# Interface edits in a minibinder against a Bacteroidota N-acetyltransferase

The target is an N-acetyltransferase from Bacteroidota, possibly a single domain.

Target sequence: MVRLRALEKTDLDFLYQLENDQSLWEVSETQAPFSHETLRSYLENAHLDIYEARQLRFVITYKDKAVGCIDLYDYNPKNNRASIGIALMDSFRGKGIAHSALQQLCNYAFSYLNIHQLIAYIPQDNLPSQKLFKNIGFLCIATLKDWLFFEGKYKNVLMYQYLKT

Starting binder: SVSELLREYANTDDKKEAKAIKKEIKKEFKEIAEESPEMLLALLIFFIMSFISSGEATKNRDRFNELVDKFEEVLAEQ

Modelled complex:
């Protein structure tokens, strides 16, 4: 069973594993492994970031184990749109977990929060994520050229959109 | 209650008063989230605070009040 829950202080080791997965550094500003102390400080402050309207991060659990995160960010109330992102630990990919988590958050955003649209920014070379978001109902509407700078090179990002019907 | 503070915030034009109310709202939201770490409550808090931060709480009161109503419903089910 795939569930979403709020971030907890006991997630320190889980976050350490997830945030130091070098395959995720491509889409972040991280250039070196995080220390436990840096993550502990982040964790103590991150559950408060909701009140500053920066980002909302949920932990994805599978069989009661933390396996990834799913985020809402850049919510624009005037234009009623938000951005969404998801990351799983590598060993938990390919099991339908990300699909279930993404579907659940999208349903709440559309049904309870009456959001008009969700946006995802997916690197052009991330074919699994492109397939995932397409299968949920997102459509690729733009290519953002040279959107990411990583390891001395610029990379394209695809803009995916899910409109409320 | 935090719901009363939210509705008061939406109707407050004075910057000093609005800032004080917002500070109290954050305090109340923090206490609620610590006592009931529910996904849906966290979603509603995030959306409500986004309205406050963007100025839409006063500019678009009807939508803001709808979020507050939903928050009250979810909180009452706790």
């Amino acid at each position: 069973m795939v569930r979403l829950r709020a971030l907890e202080k006991t997630d320190l080791d889980f976050l350490y594993q997830l945030e130091n997965d070098q395959s995720l550094w491509e889409v972040s500003e991280t250039q070196a492994p995080f220390s436990h102390e840096t993550l502990r400080s982040y964790l103590e402050n991150a559950h408060l970031d909701i009140y500053e309207a920066r980002q909302l991060r949920f932990v994805i659990t599978y069989k009661d184990k933390a396996v990834g995160c799913i985020d809402l960010y850049d919510y624009n109330p005037k234009n009623n749109r938000a951005s969404i992102g998801i990351a799983l630990m590598d060993s938990f990919r390919g099991k339908g977990i990300a699909h279930s988590a993404l579907q659940q958050l999208c349903n709440y955003a559309f049904s309870y929060l009456n959001i008009h649209q969700l946006i995802a920014y997916i690197p052009q070379d991330n074919l699994p994520s492109q397939k995932l978001f397409k299968n949920i109902g997102f459509l690729c509407i733009a290519t953002l050229k040279d959107w990411l700078f990583f390891e001395g090179k610029y990379k394209n990002v695809l803009m995916y959109q899910y409109l409320k019907t | 209650s935090v719901s009363e503070l939210l509705r008061e915030y939406a109707n407050t034009d004075d910057k000093k008063e609005a800032k004080a109310i917002k500070k109290e709202i954050k305090k109340e939201f923090k206490e609620i989230a610590e006592e009931s770490p529910e996904m849906l409550l966290a979603l509603l808090i995030f959306f409500i605070m986004s309205f406050i931060s963007s100025g839409e709480a006063t500019k678009n009161r009807d939508r803001f009040n709808e979020l507050v109503d939903k928050f009250e419903e979810v909180l009452a089910e706790q």

All structures and binding outcomes described here are computed, not measured.

## 1. M49G+R63L

There is reason to expect that M49G+R63L makes binding much weaker than in the starting template. No reliable complex emerges. Glycine removes helix 3 packing against target Tyr51, while leucine cannot reproduce the hydrogen bonds from helix 4 to target Asn80 and the Pro77 backbone. Either loss could be responsible.

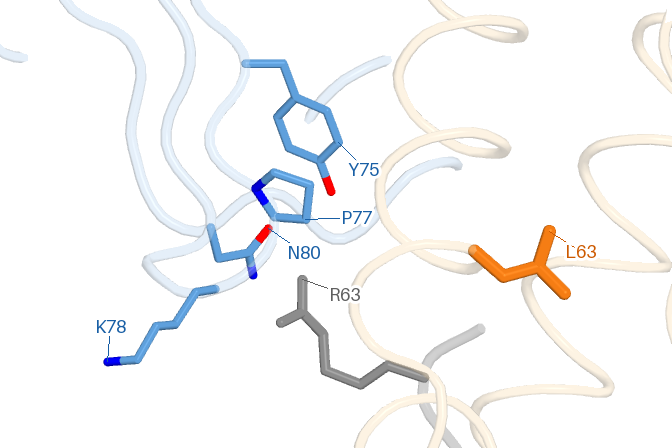
R63L laid onto the template's pose near target Tyr75, Pro77, Lys78 and Asn80, with the old side chain gray, the new orange and target residues blue. Only one of the repeated predictions is pictured each time, with dashes for its possible hydrogen bonds; a bond that most other predictions lack is treated as absent in the text.

## 2. K26V

Predicted engagement of the target by the K26V mutant is essentially unchanged, and the template stays. This helix 2 position loses its salt bridge to target Glu52 and now only grazes Tyr51. The bridge may be dispensable, or offset by new packing on target His47 and Arg54.

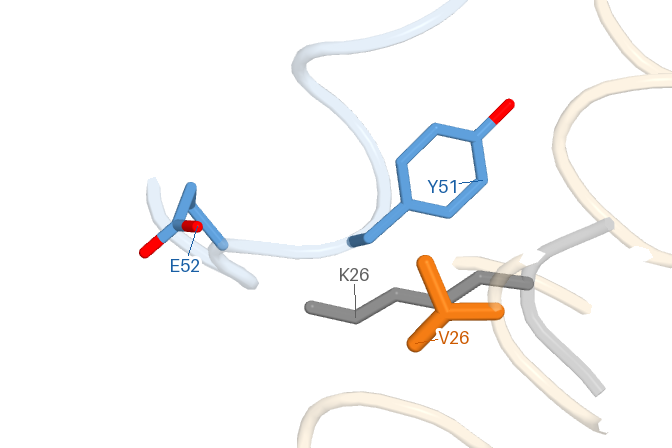
K26V beside target Tyr51 and Glu52.

## 3. F51L+E77K

According to the structural model, F51L+E77K decreases binding. Leucine in helix 3 scarcely reaches target Tyr75 and Pro77, whose rings supported the phenylalanine. Binder position 77 makes no lasting contact in either form, so the lost aromatic packing is the likelier cause.

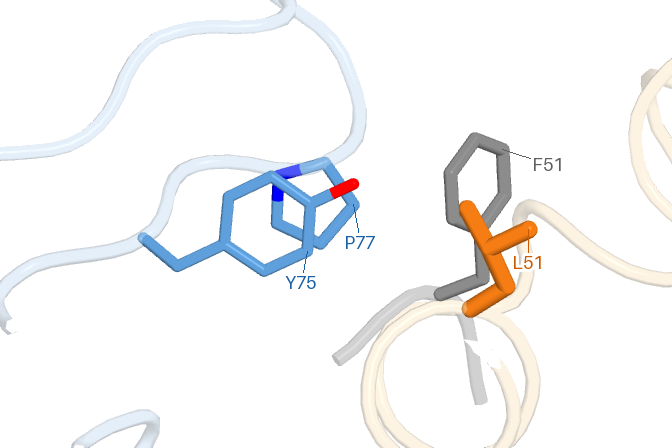
F51L beside target Tyr75 and Pro77.

## 4. L43V+I45L

On prediction, L43V+I45L seems to hurt binding. The shorter valine stays in the target's hydrophobic patch but loses Leu105. Binder Leu45 gives up target Tyr51 and only brushes Ile50. Both helix 3 edits preserve hydrophobicity, suggesting that reach and shape also matter.

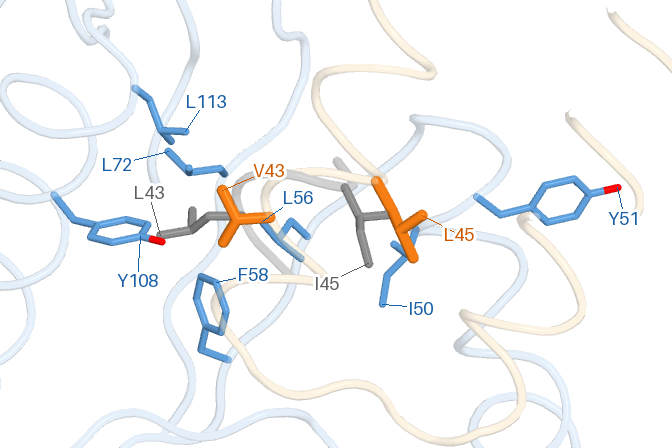
L43V+I45L among target Ile50, Tyr51, Leu56, Phe58, Tyr108 and Leu113.

## 5. M39I+K70V

M39I+K70V is predicted to be strongly affinity-reducing, with no dependable pose. In the template, Met39 rests on target Leu4, Phe58 and Tyr108, while Lys70 packs against target Tyr112 and hydrogen-bonds to its backbone. Valine cannot supply that bond, although the edits are not separated.

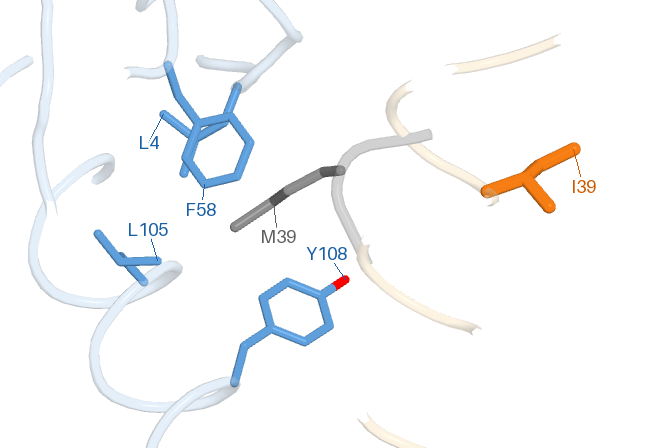
M39I laid onto the template's pose near target Leu4, Phe58, Leu105 and Tyr108.

## 6. F46W+F47L

F46W+F47L is expected to strengthen binding and becomes the template. In mid-helix 3, tryptophan retains target Leu56 and Tyr75 and trades Ile50, Ala53 and Gln55 for Leu72 and Tyr73. Binder Leu47 keeps target Tyr75 and Leu113 but releases Ile115, and binder Glu66 gains a hydrogen bond to target Asn114. A larger ring beside a smaller neighbor may fit this surface better.

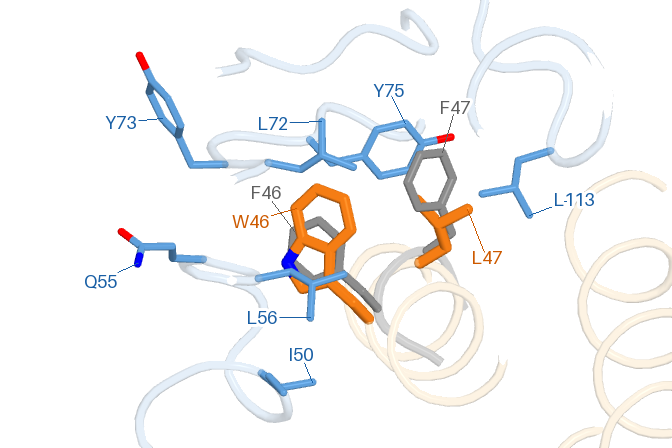
F46W+F47L among target Leu56, Leu72, Tyr73, Tyr75 and Leu113.

## 7. R63M+E66V

Modelled engagement by the R63M+E66V mutant falls sharply, leaving no trustworthy pose. The template's Arg63 now hydrogen-bonds to the target's Leu113 backbone, and its Glu66 to Asn114. Nonpolar replacements cannot sustain these bonds, which plausibly secure helix 4.

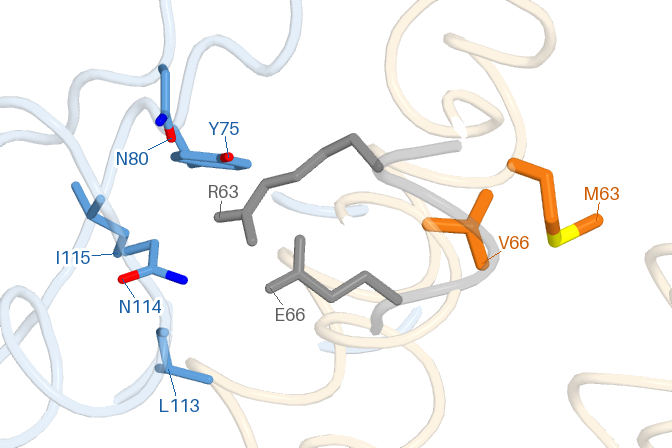
R63M+E66V laid onto the template's pose near target Asn80, Leu113 and Asn114.

## 8. P37F+R63Y

In the model, P37F+R63Y greatly decreases binding. Phenylalanine in the loop before helix 3 packs on target Ala6 and Ile50, where proline only skimmed Ala6. Binder Tyr63 preserves the bond to the target's Leu113 backbone, but binder Glu66 loses Asn114. Removing proline's conformational restraint could also be costly.

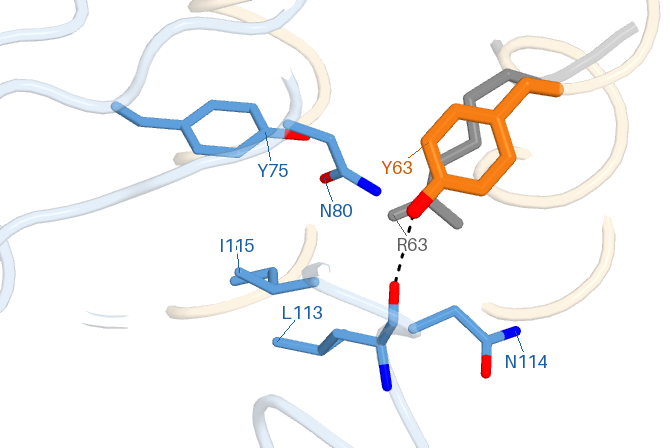
R63Y near target Tyr75, Asn80, Leu113 and Asn114.

## 9. M39Y+W46I

M39Y+W46I appears, computationally, to hurt binding severely, and no credible complex forms. Tyrosine may crowd the methionine's site by target Leu4, Phe58 and Tyr108. Isoleucine probably cannot span Leu56, Leu72, Tyr73 and Tyr75 on the target as tryptophan does.

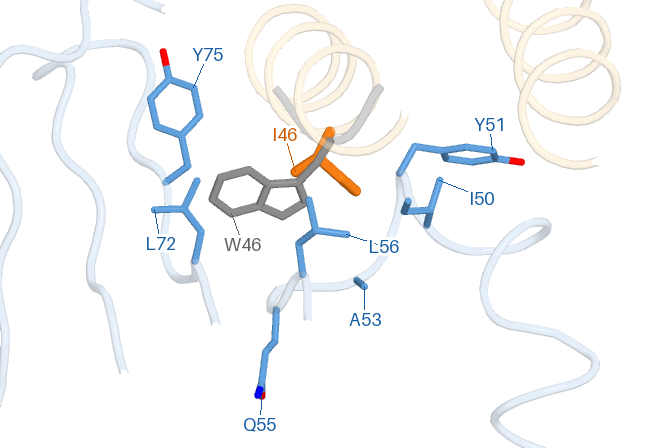
W46I near target Ile50, Leu56, Leu72 and Tyr75.

## 10. A42I+L43M

The prediction for A42I+L43M is affinity-neutral, so the template is retained. Isoleucine packs on target Ile50, which alanine hardly touched. Methionine keeps target Leu56, Phe58 and Leu113 and extends to Leu105 and Tyr108. The contacts do not explain why this added packing brings no gain.

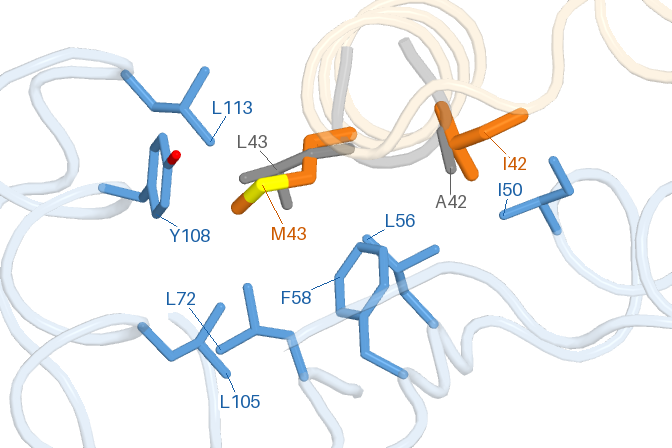
A42I+L43M among target Ile50, Leu56, Phe58, Leu105, Tyr108 and Leu113.

## 11. L44M+E73D

There is reason to expect much weaker binding with L44M+E73D. Methionine loosens the packing on target Leu113, and the shorter aspartate loses a marginal contact with Tyr112. Binder Glu66 and Lys70 also lose their Asn114 bond and Tyr112 packing, respectively, suggesting that these conservative edits unsettle helix 4.

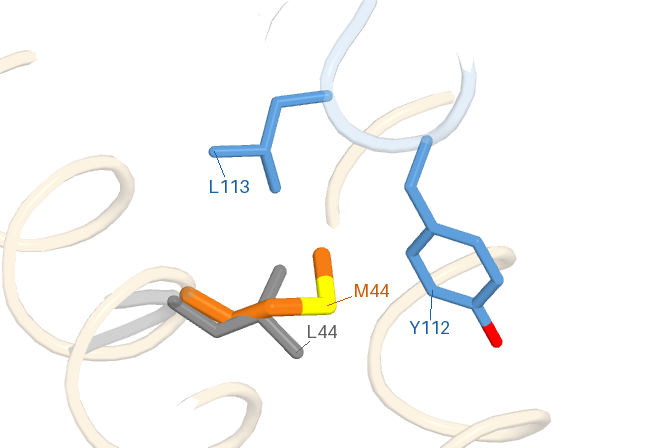
L44M beside target Tyr112 and Leu113.

## 12. K30P+I45H

Computed engagement by the K30P+I45H mutant wanes steeply. Both binder positions lose target Tyr51: proline just grazes His47 and Leu48, while histidine shifts to Ile50. Proline may also distort helix 2, and histidine brings polarity to a hydrophobic contact.

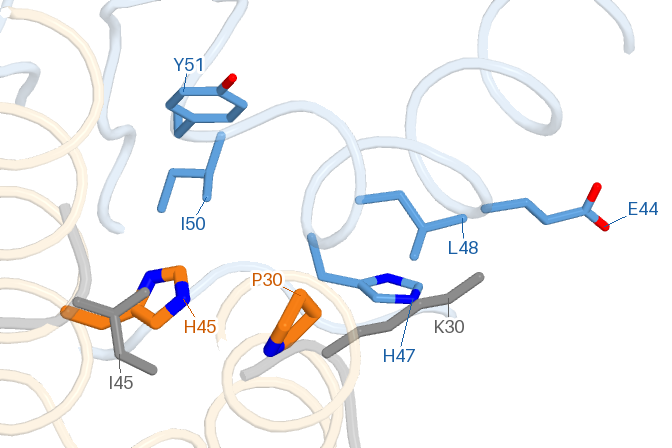
K30P+I45H near target His47, Leu48, Ile50 and Tyr51.

## 13. E38W+K70E

The structural model indicates that E38W+K70E decreases binding substantially. Tryptophan finds no stable partner from a loop position that formerly skimmed target Ala6. Binder Glu70 forfeits the packing and backbone bond at target Tyr112, and binder Glu66 again loses Asn114. Unlike lysine, glutamate cannot donate a hydrogen bond to a backbone carbonyl, which may explain part of the decline.

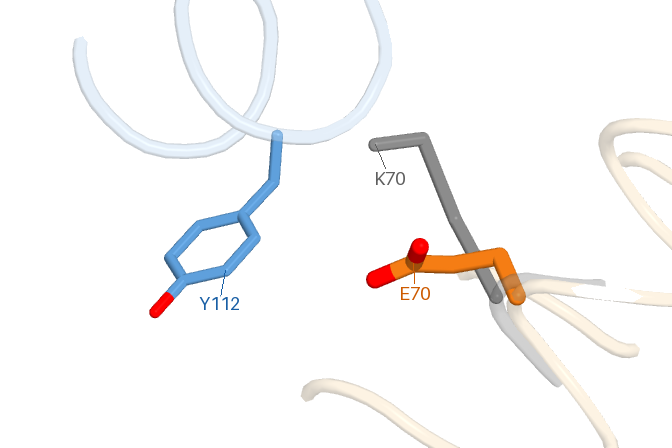
K70E beside target Tyr112.

## 14. M39V

M39V seems to help predicted binding and is carried forward. At the start of helix 3, valine retains target Leu4, Phe58 and Tyr108 and adds Arg5, while binder Ala42 regains Phe58. A compact side chain may allow closer seating. Because isoleucine is chemically similar, this also casts suspicion on K70V in mutant 5.

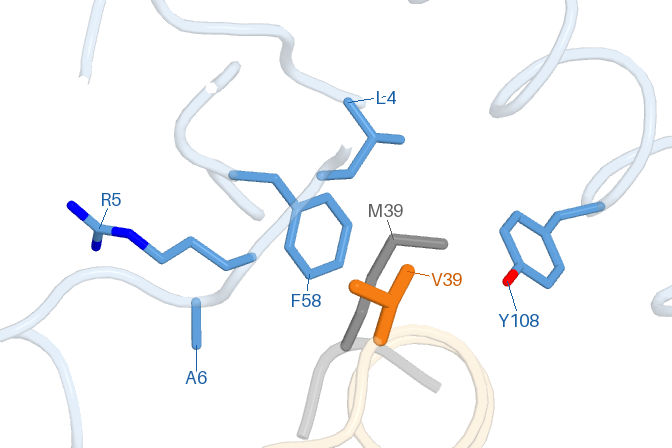
M39V among target Leu4, Arg5, Ala6, Phe58 and Tyr108.

## 15. A42L+S53N

A42L+S53N is predicted to be affinity-enhancing and becomes the template. Leucine presents a larger hydrophobic surface to target Phe58, which alanine already contacted. Asparagine hydrogen-bonds to the target's Tyr51 backbone, where serine had no consistent partner, and binder Ile45 regains target Ile50. Either helix 3 edit could account for the gain.

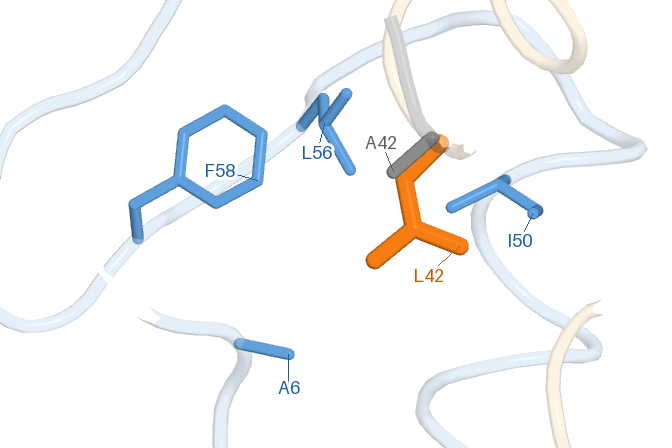
A42L near target Ala6, Ile50, Leu56 and Phe58.

## 16. R63Y

R63Y alone is expected to weaken binding. The template's arginine now hydrogen-bonds to target Asn80 and the backbones of Leu113 and Asn114, and also packs on Asn114. Tyrosine retains only the Leu113 bond. Its hydroxyl apparently cannot replace a guanidinium group that serves several acceptors at once.

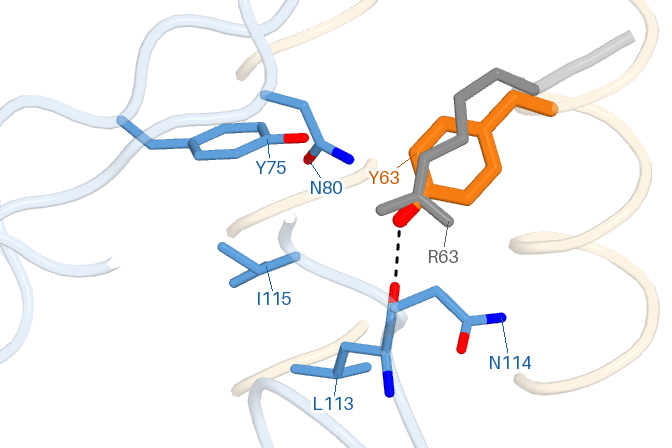
R63Y beside target Asn80, Leu113 and Asn114.

## 17. L40P+W46F

Predicted engagement by the L40P+W46F mutant wanes, and the template stands. Proline keeps target Tyr108 but loses Tyr112, while neighboring binder Val39 loses Tyr108. Phenylalanine preserves most of the tryptophan's contacts, exchanging target Tyr73 for Arg54. Either a disturbed start to helix 3 or the smaller ring could contribute.

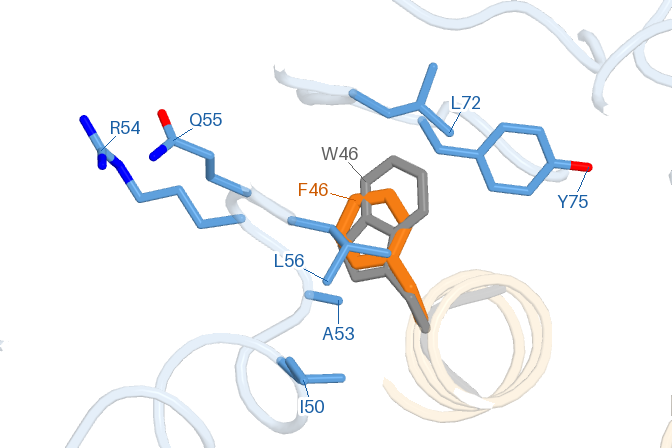
W46F among target Ile50, Ala53, Arg54, Gln55, Leu56, Leu72 and Tyr75.

## Final design and target preferences

The best design is mutant 15, which carries M39V+A42L+F46W+F47L+S53N. It has a confidently modelled interface and is predicted to bind far better than the starting binder.

Final binder: SVSELLREYANTDDKKEAKAIKKEIKKEFKEIAEESPEVLLLLLIWLIMSFINSGEATKNRDRFNELVDKFEEVLAEQ

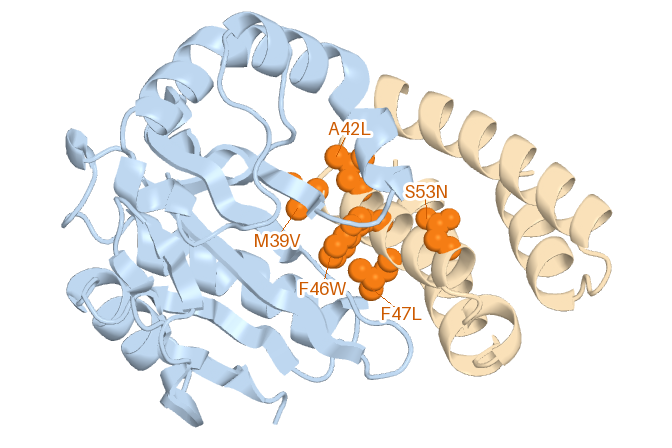
The final complex, with the target pale blue, the binder pale orange and side chains that differ from the start as orange spheres.

The predictions favor a hydrophobic face on binder helix 3. Compact Val39 sits against target Leu4, Phe58 and Tyr108, and Leu40, Leu42, a leucine or methionine at 43, and Leu44 cover the patch around target Phe58, Tyr108 and Leu113. Binder Trp46 with Leu47 suits the surface around target Leu56, Leu72 and Tyr75, while binder Phe51 supplies a ring for Tyr75 and Pro77. Binder Lys30, Ile45 and Met49 pack around target Tyr51.

At the edges, the models favor hydrogen bonding: binder Asn53 to the target's Tyr51 backbone, and binder Arg63, Glu66 and Lys70 to the Tyr112–Asn114 stretch, with Arg63 also reaching target Asn80. The salt bridge from binder Lys26 appears optional.

The predictions disfavor replacing those helix 4 side chains, putting proline or glycine into the contacting helices, shrinking binder positions 43, 46 or 51, and adding bulky aromatics at 37–39. Only the effects of K26V, M39V and R63Y are isolated; the other preferences are inferred from paired edits and modelled contacts.